# Minibinder replacements against a cadherin-like beta sandwich protein

The target is a cadherin-like beta sandwich domain-containing protein from Bacteroidota.

Target sequence: MYKIKSRLIMGGLLIATLSCSVSGCKKDQPNEQPEQTRSSQKDILTFEFFKADNSNLTADYNTLQTGNTIAATLPSGTNLSALKAAFTVSKNAVVLVNGQLQTSQVSVNNFTQPVIYTVKAEDGSTKNYTVTITTR

Starting binder: SLREELEESRGRLQRKQQRLQHVRQELQQARQQPGSPENQEKIRELENIIAELKEVIRESEQKVAELEAAL

The predicted pose of the binder on its target:
């Protein structure tokens, strides 16, 4: 904030500086990170459905990821309309469904149709995952 | 019960290990492709996923060990 004036002048003598005007204080510039600023990592690392989170499940169910597609098979007759997913994602990334922030093991979604999970990296870039549940 | 929780935690750990192995296979396949900027970026992404998965697995291993000690 005050990085001022120690270059050529004693404080009081230079009225004009120029105040230097630079307008007064030459402020500090906080831009020291030339190499790495924000992560672009936006991956779903794990994605599961736990019976502990979902009273309509009698077991835990894993998913299979292929590219940006996440698939699970649950028993025939399972109510898919209100399931809580347990997931982990890249550090400092956030997860959105229909623009709503998702909290692992808490947020409820309707999986009777494919659900798009948008992962937003620290740098603001996004990746969409399509989660599809088949019953059998 | 602690016994049921241990069984669940062991299953969750095994599934994470399977996920890691699948990503390692994807990385091996990517390394066998011609070196393009897109392929090099894919390799870096897979290496980062593997590093992040290893941390998740360590946490899961710690949970299993804690439950084993509690029984």
């Amino acid at each position: 904030m005050y990085k001022i004036k120690s270059r050529l002048i004693m404080g009081g003598l230079l009225i004009a500086t120029l105040s230097c005007s630079v307008s007064g204080c030459k402020k500090d510039q906080p831009n020291e990170q030339p190499e790495q600023t924000r992560s672009s990592q936006k991956d779903i690392l794990t994605f599961e459905f736990f019976k502990a989170d979902n009273s309509n499940l009698t077991a835990d169910y894993n998913t299979l990821q292929t590219g940006n597609t996440i698939a699970a098979t649950l028993p025939s007759g399972t109510n898919l309309s209100a399931l809580k997913a347990a997931f982990t994602v890249s550090k400092n990334a956030v997860v959105l469904v229909n623009g709503q922030l998702q909290t692992s093991q808490v947020s409820v979604n309707n999986f009777t149709q494919p659900v798009i999970y948008t992962v937003k990296a620290e740098d603001g870039s996004t990746k969409n995952y399509t989660v599809t549940i088949t019953t059998r | 019960s602690l016994r049921e929780e241990l069984e669940e935690s062991r299953g969750r750990l095994q599934r994470k290990q399977q996920r890691l192995q699948h990503v390692r296979q994807e990385l091996q396949q990517a390394r066998q492709q011609p070196g393009s900027p897109e392929n090099q970026e894919k390799i870096r992404e897979l290496e980062n996923i593997i590093a992040e998965l290893k941390e998740v697995i360590r946490e899961s291993e710690q949970k299993v060990a804690e439950l084993e000690a509690a029984l």

All structures and binding effects here are computed estimates that await experimental confirmation.

## Helix 1 and outlying positions

Problem 1. Would dropping the binder replacement K16Y mean missing a better binder?

Solution. No, predicted binding declines. On helix 1, K16 only grazes target T46, whereas tyrosine packs against T46 and E48 and hydrogen-bonds to E48. However, binder R15 loses its salt bridge to target D60, which may offset some of the gain. The starting binder remains the template, the best design so far.

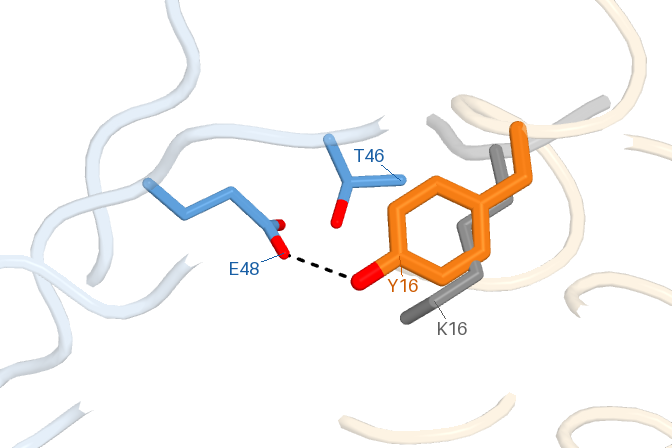
K16Y beside target T46 and E48, with the old side chain gray, the new one orange and target residues blue. Dashes in these pictures mark polar contacts in a single prediction; some don't hold up in repeat predictions, and the text doesn't count them.

Problem 2. Is predicted binding worse or better with E8T?

Solution. Better. On helix 1, E8 brushes target K51, while threonine brushes target D60. Removing a negative charge near that aspartate may help, though such faint contacts explain little. E8T joins the template.

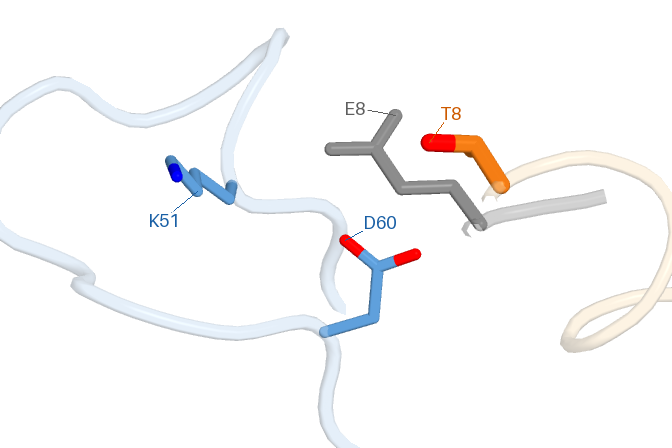
E8T with target K51 and D60.

Problem 3. Is binding preserved in the Q28A variant?

Solution. Yes, the prediction is essentially unchanged. Neither side chain at this helix 1 position keeps contact with the target, so the template stays as it is.

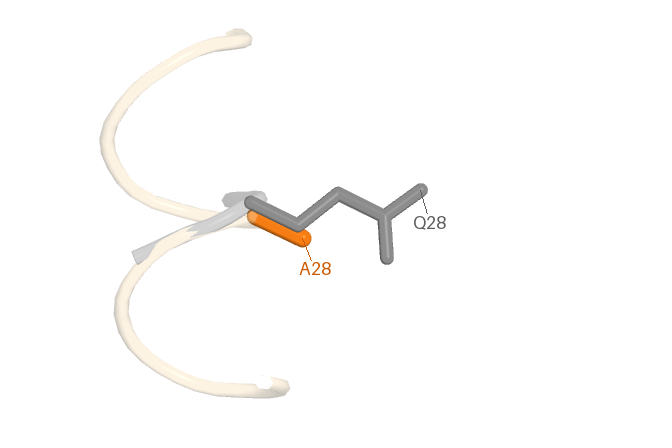
Q28A, with no target residue near enough to draw.

Problem 4. With T8 now in place, would skipping K16Y mean missing a better binder?

Solution. No, modelled binding falls again. Light lysine contacts with target T46 and E48 give way to packing on both and a hydrogen bond to E48. The bridge from binder R15 to target D60 disappears once more, and the template keeps K16.

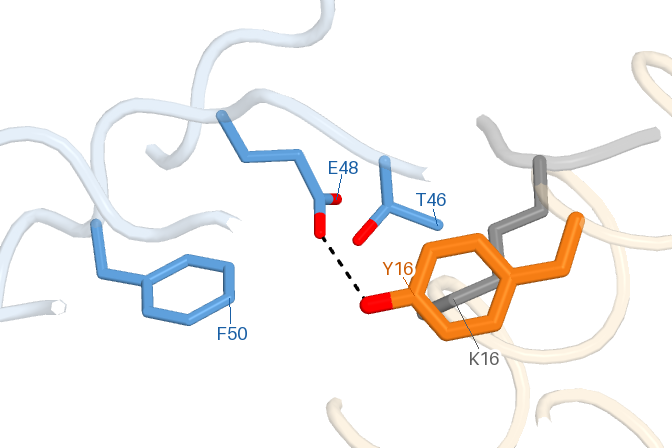
K16Y with target T46, E48 and F50.

Problem 5. Is predicted binding worse or better with A51Q?

Solution. Neither; it is about the same. This helix 2 position makes no lasting target contact as alanine or glutamine, and the template keeps A51.

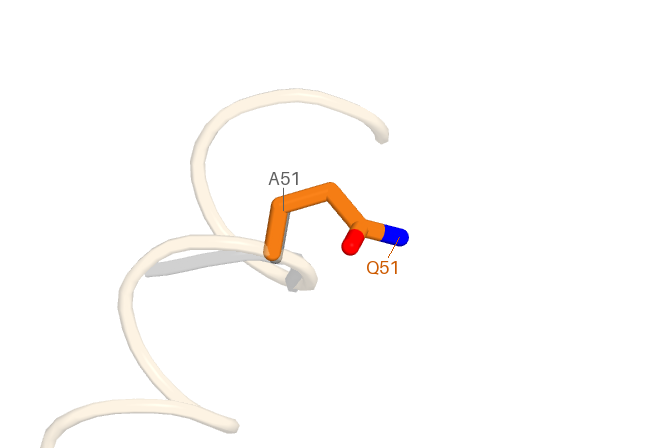
A51Q, with no target residue within drawing range.

## The arginines and helix 2

Problem 6. Is binding preserved with R12M and E52F together?

Solution. No, predicted binding drops sharply. In the template, R12 on helix 1 packs against target F50 and forms a salt bridge with D60. E52 on helix 2 lies near the like charge of target D43, packs against L45 and S90, and hydrogen-bonds to S90 and the K91 backbone. The hydrophobic replacements cannot supply those polar bonds, but the variant has no reliable pose, and neither can be blamed individually. Both are discarded.

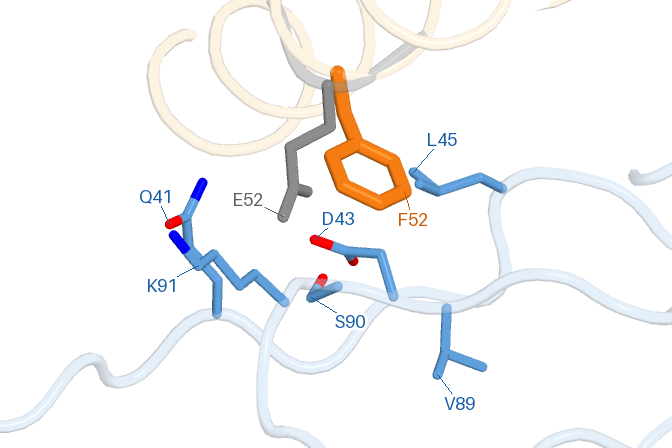
E52F laid onto the template's pose, with target Q41, D43, L45, V89, S90 and K91.

Problem 7. Would leaving out the pair R12A and L53I mean missing a better binder?

Solution. No, expected binding is far weaker. Alanine loses the arginine's contacts with target F50 and D60. On helix 2, isoleucine packs against target L45 as leucine does, and binder K16 gains packing on target T46. The missing arginine is the likelier cause, although the pair cannot establish that. The template is unchanged.

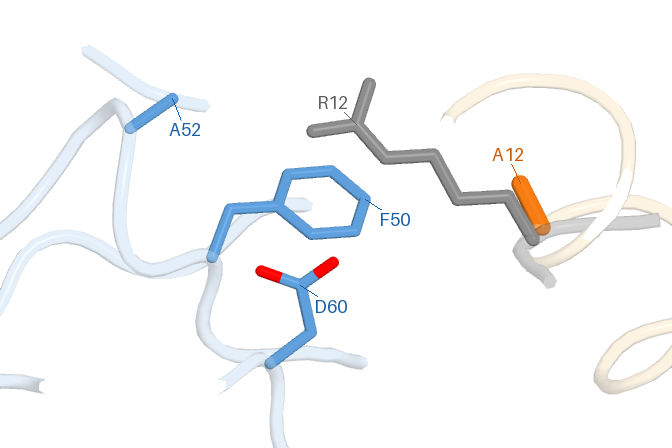
R12A with target F50, A52 and D60.

Problem 8. Is predicted binding worse or better with R12A and R19Y?

Solution. Much worse. A12 gives up target F50 and D60 and merely grazes E48. On helix 1, R19 hydrogen-bonds to the backbone of target I44 and L45, and both packs against and hydrogen-bonds to Q65. Tyrosine keeps only the Q65 contacts. The pose shifts, and binder R15 loses its bridge to D60. Either replacement could be responsible, and neither is kept.

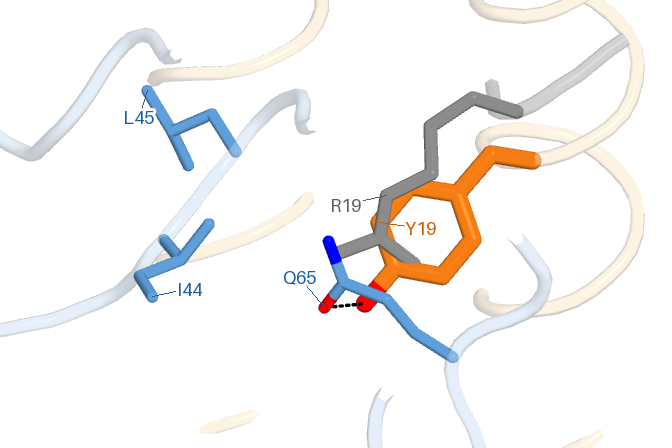
R19Y with target I44, L45 and Q65.

Problem 9. Is binding preserved in the L53S variant?

Solution. No, it is greatly reduced in the model, which cannot place the binder with confidence. Serine is probably too small and polar to cover the hydrophobic target L45 as leucine does. L53 stays.

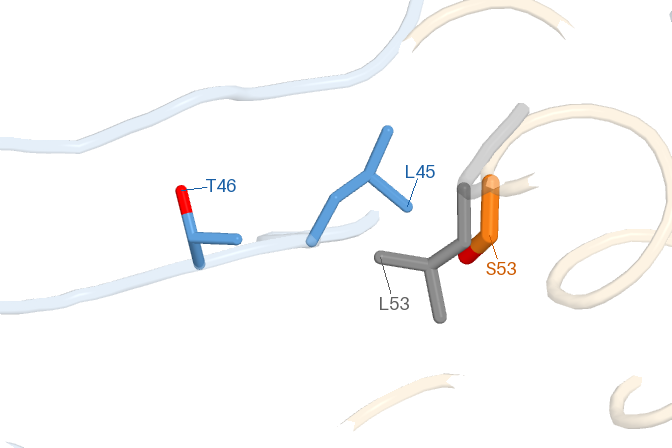
L53S with target L45 and T46.

Problem 10. Would dropping R19Q mean missing a better binder?

Solution. No, predicted binding is far poorer, with no dependable pose. Glutamine can donate hydrogen bonds, but it is shorter than arginine and may not reach the backbone of target I44 and L45. R19 stays.

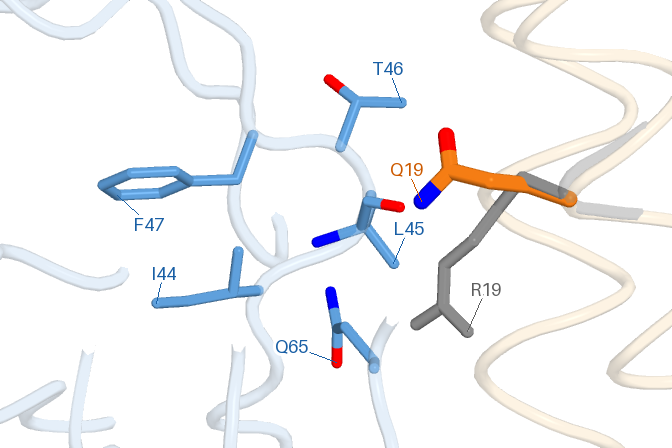
R19Q laid onto the template's pose, with target I44, L45, T46, F47 and Q65.

Problem 11. Is predicted binding worse or better with T8N and E52L?

Solution. Much worse, and the binder's placement becomes uncertain. T8 has only a glancing contact with target D60 to lose, while leucine cannot reproduce the hydrogen bonds from E52 to target S90 and K91. Their separate effects are unknown, and neither enters the template.

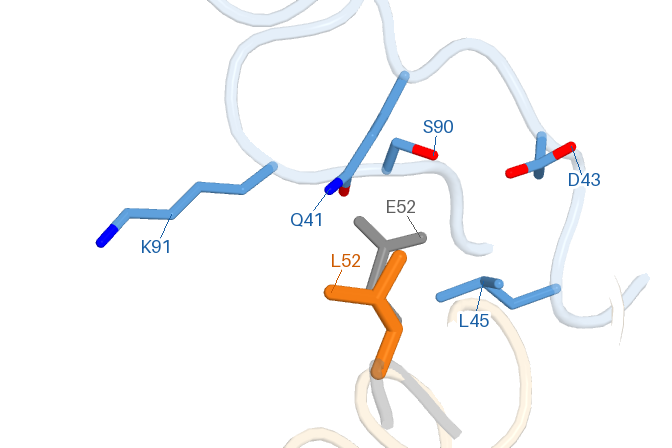
E52L with target Q41, D43, L45, S90 and K91.

## Around target L45 and T46

Problem 12. Is binding preserved in the V23L variant?

Solution. No, computed binding falls steeply. Neither residue at this helix 1 position holds a target contact, yet binder L53 stops packing on target L45, while binder K16 gains packing on target T46. The larger side chain may disturb how the helices sit together. V23 stays.

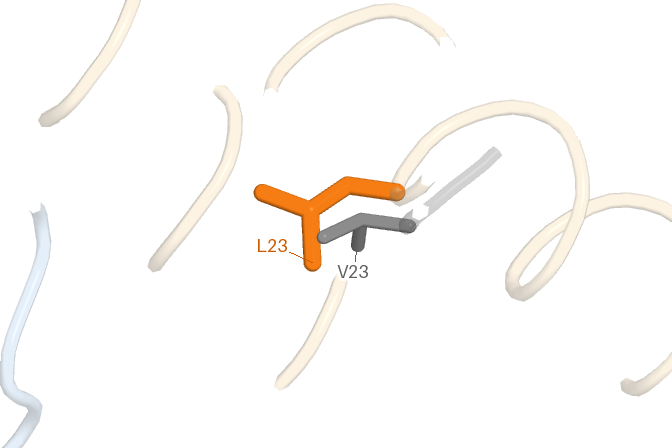
V23L, with no target residue close enough to show.

Problem 13. Would passing over E52T mean missing a better binder?

Solution. No, predicted binding is much weaker. Threonine still packs on target L45 but loses the contacts with S90 and K91. Moving the charge away from target D43 and gaining a salt bridge from binder E45 to target K127 do not compensate. Threonine's branched shape, which suits helices poorly, may contribute. The template keeps E52.

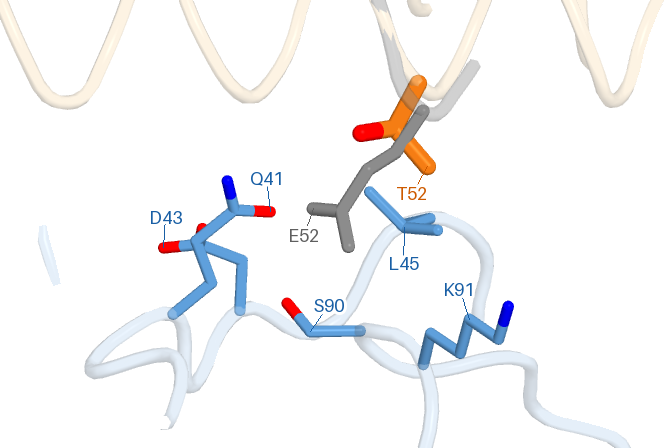
E52T with target Q41, D43, L45, S90 and K91.

Problem 14. Is predicted binding worse or better with R12F and R19Q?

Solution. Far worse, with no trustworthy pose. Phenylalanine cannot form the salt bridge to target D60, and glutamine may fall short of the target backbone. R19Q is already very damaging alone, so this round says little about R12F. Both arginines stay.

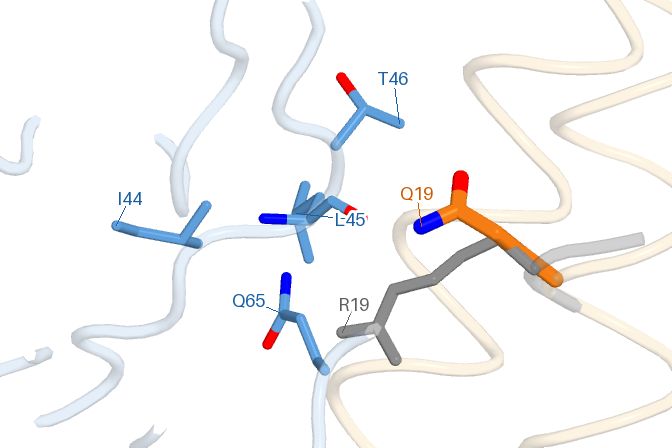
R19Q laid onto the template's pose, with target I44, L45, T46 and Q65.

Problem 15. Is binding preserved in the K16N variant?

Solution. No, expected binding is greatly reduced, and the model settles on no clear pose. The lysine's light contacts with target T46 and E48 do not explain so large a loss, though asparagine's poor fit in helices might contribute. The template is unchanged.

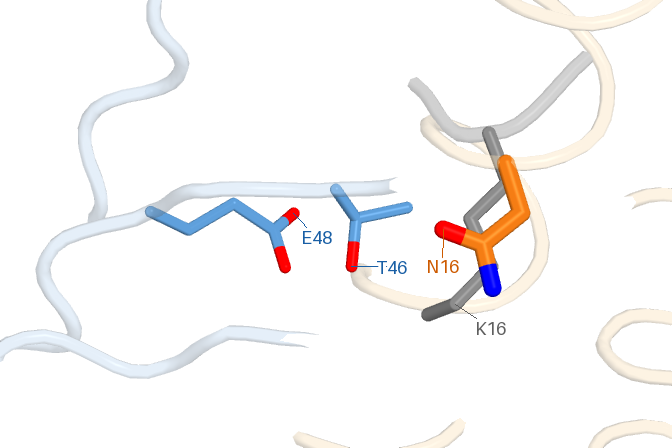
K16N with target T46 and E48.

Problem 16. Would dropping the pair K16Y and E52G mean missing a better binder?

Solution. Yes, keep it; it is predicted to bind better. Y16 turns light contacts into packing on target T46 and E48, plus a hydrogen bond to E48. G52 only grazes target L45, giving up the bonds to S90 and K91 but removing the charge near D43. Binder E45 gains a salt bridge to target K127, while binder R19 loses its hydrogen bond to target Q65.

K16Y alone lowers predicted binding and E52G is untested alone, so the credit belongs to the pair. The K127 bridge is not sufficient, since E52T has it too. Perhaps glycine leaves room for the binder to settle around the new tyrosine contacts. Both replacements join the template.

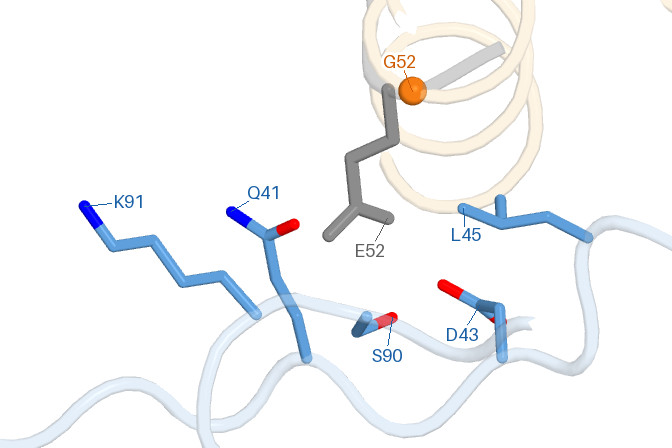
E52G with target Q41, D43, L45, S90 and K91.

## What this target wants

The best design carries E8T, K16Y and E52G. It is predicted to bind far better than the starting binder, with a confidently modelled interface.

Final binder: SLREELETSRGRLQRYQQRLQHVRQELQQARQQPGSPENQEKIRELENIIAGLKEVIRESEQKVAELEAAL

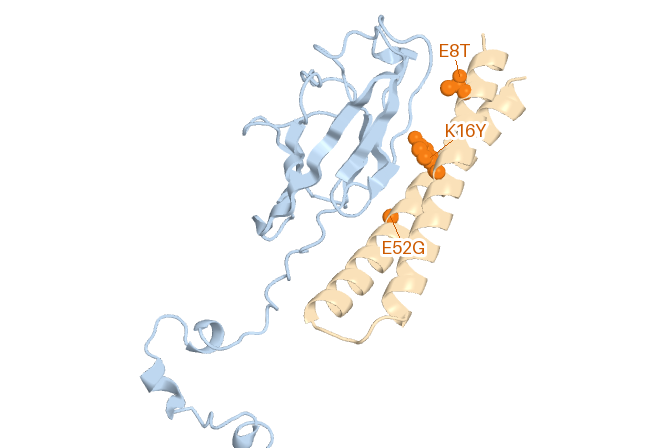
The final complex, with the target pale blue, the binder pale orange and side chains that differ from the start as orange spheres.

On helix 1, the predictions favor long, positively charged side chains. R12 packs on target F50 and pairs with D60, R15 pairs with target E48 and packs on N62, and R19 reaches the backbone of target I44 and L45 while packing on Q65. The evidence is most direct for R19, since R12 is only replaced in pairs and R15 never is. Threonine is preferred to glutamate at position 8. Tyrosine at 16 covers target T46 and E48, but is favored only alongside G52.

On helix 2, the models favor hydrophobic cover for target L45, supplied by binder L53 and I49, with I49 also resting on target D43. Binder N48 packs on target Q41, and the acidic binder E45 pairs with target K127. The hydrogen bonds from position 52 are dispensable in the design with Y16 and G52.

The predictions argue against glutamine at 19, serine at 53, asparagine at 16, threonine at 52 and leucine at 23. Pairs that remove R12 or put a large hydrophobic residue at 52 also fare poorly, while the replacements at 28 and 51 make little difference.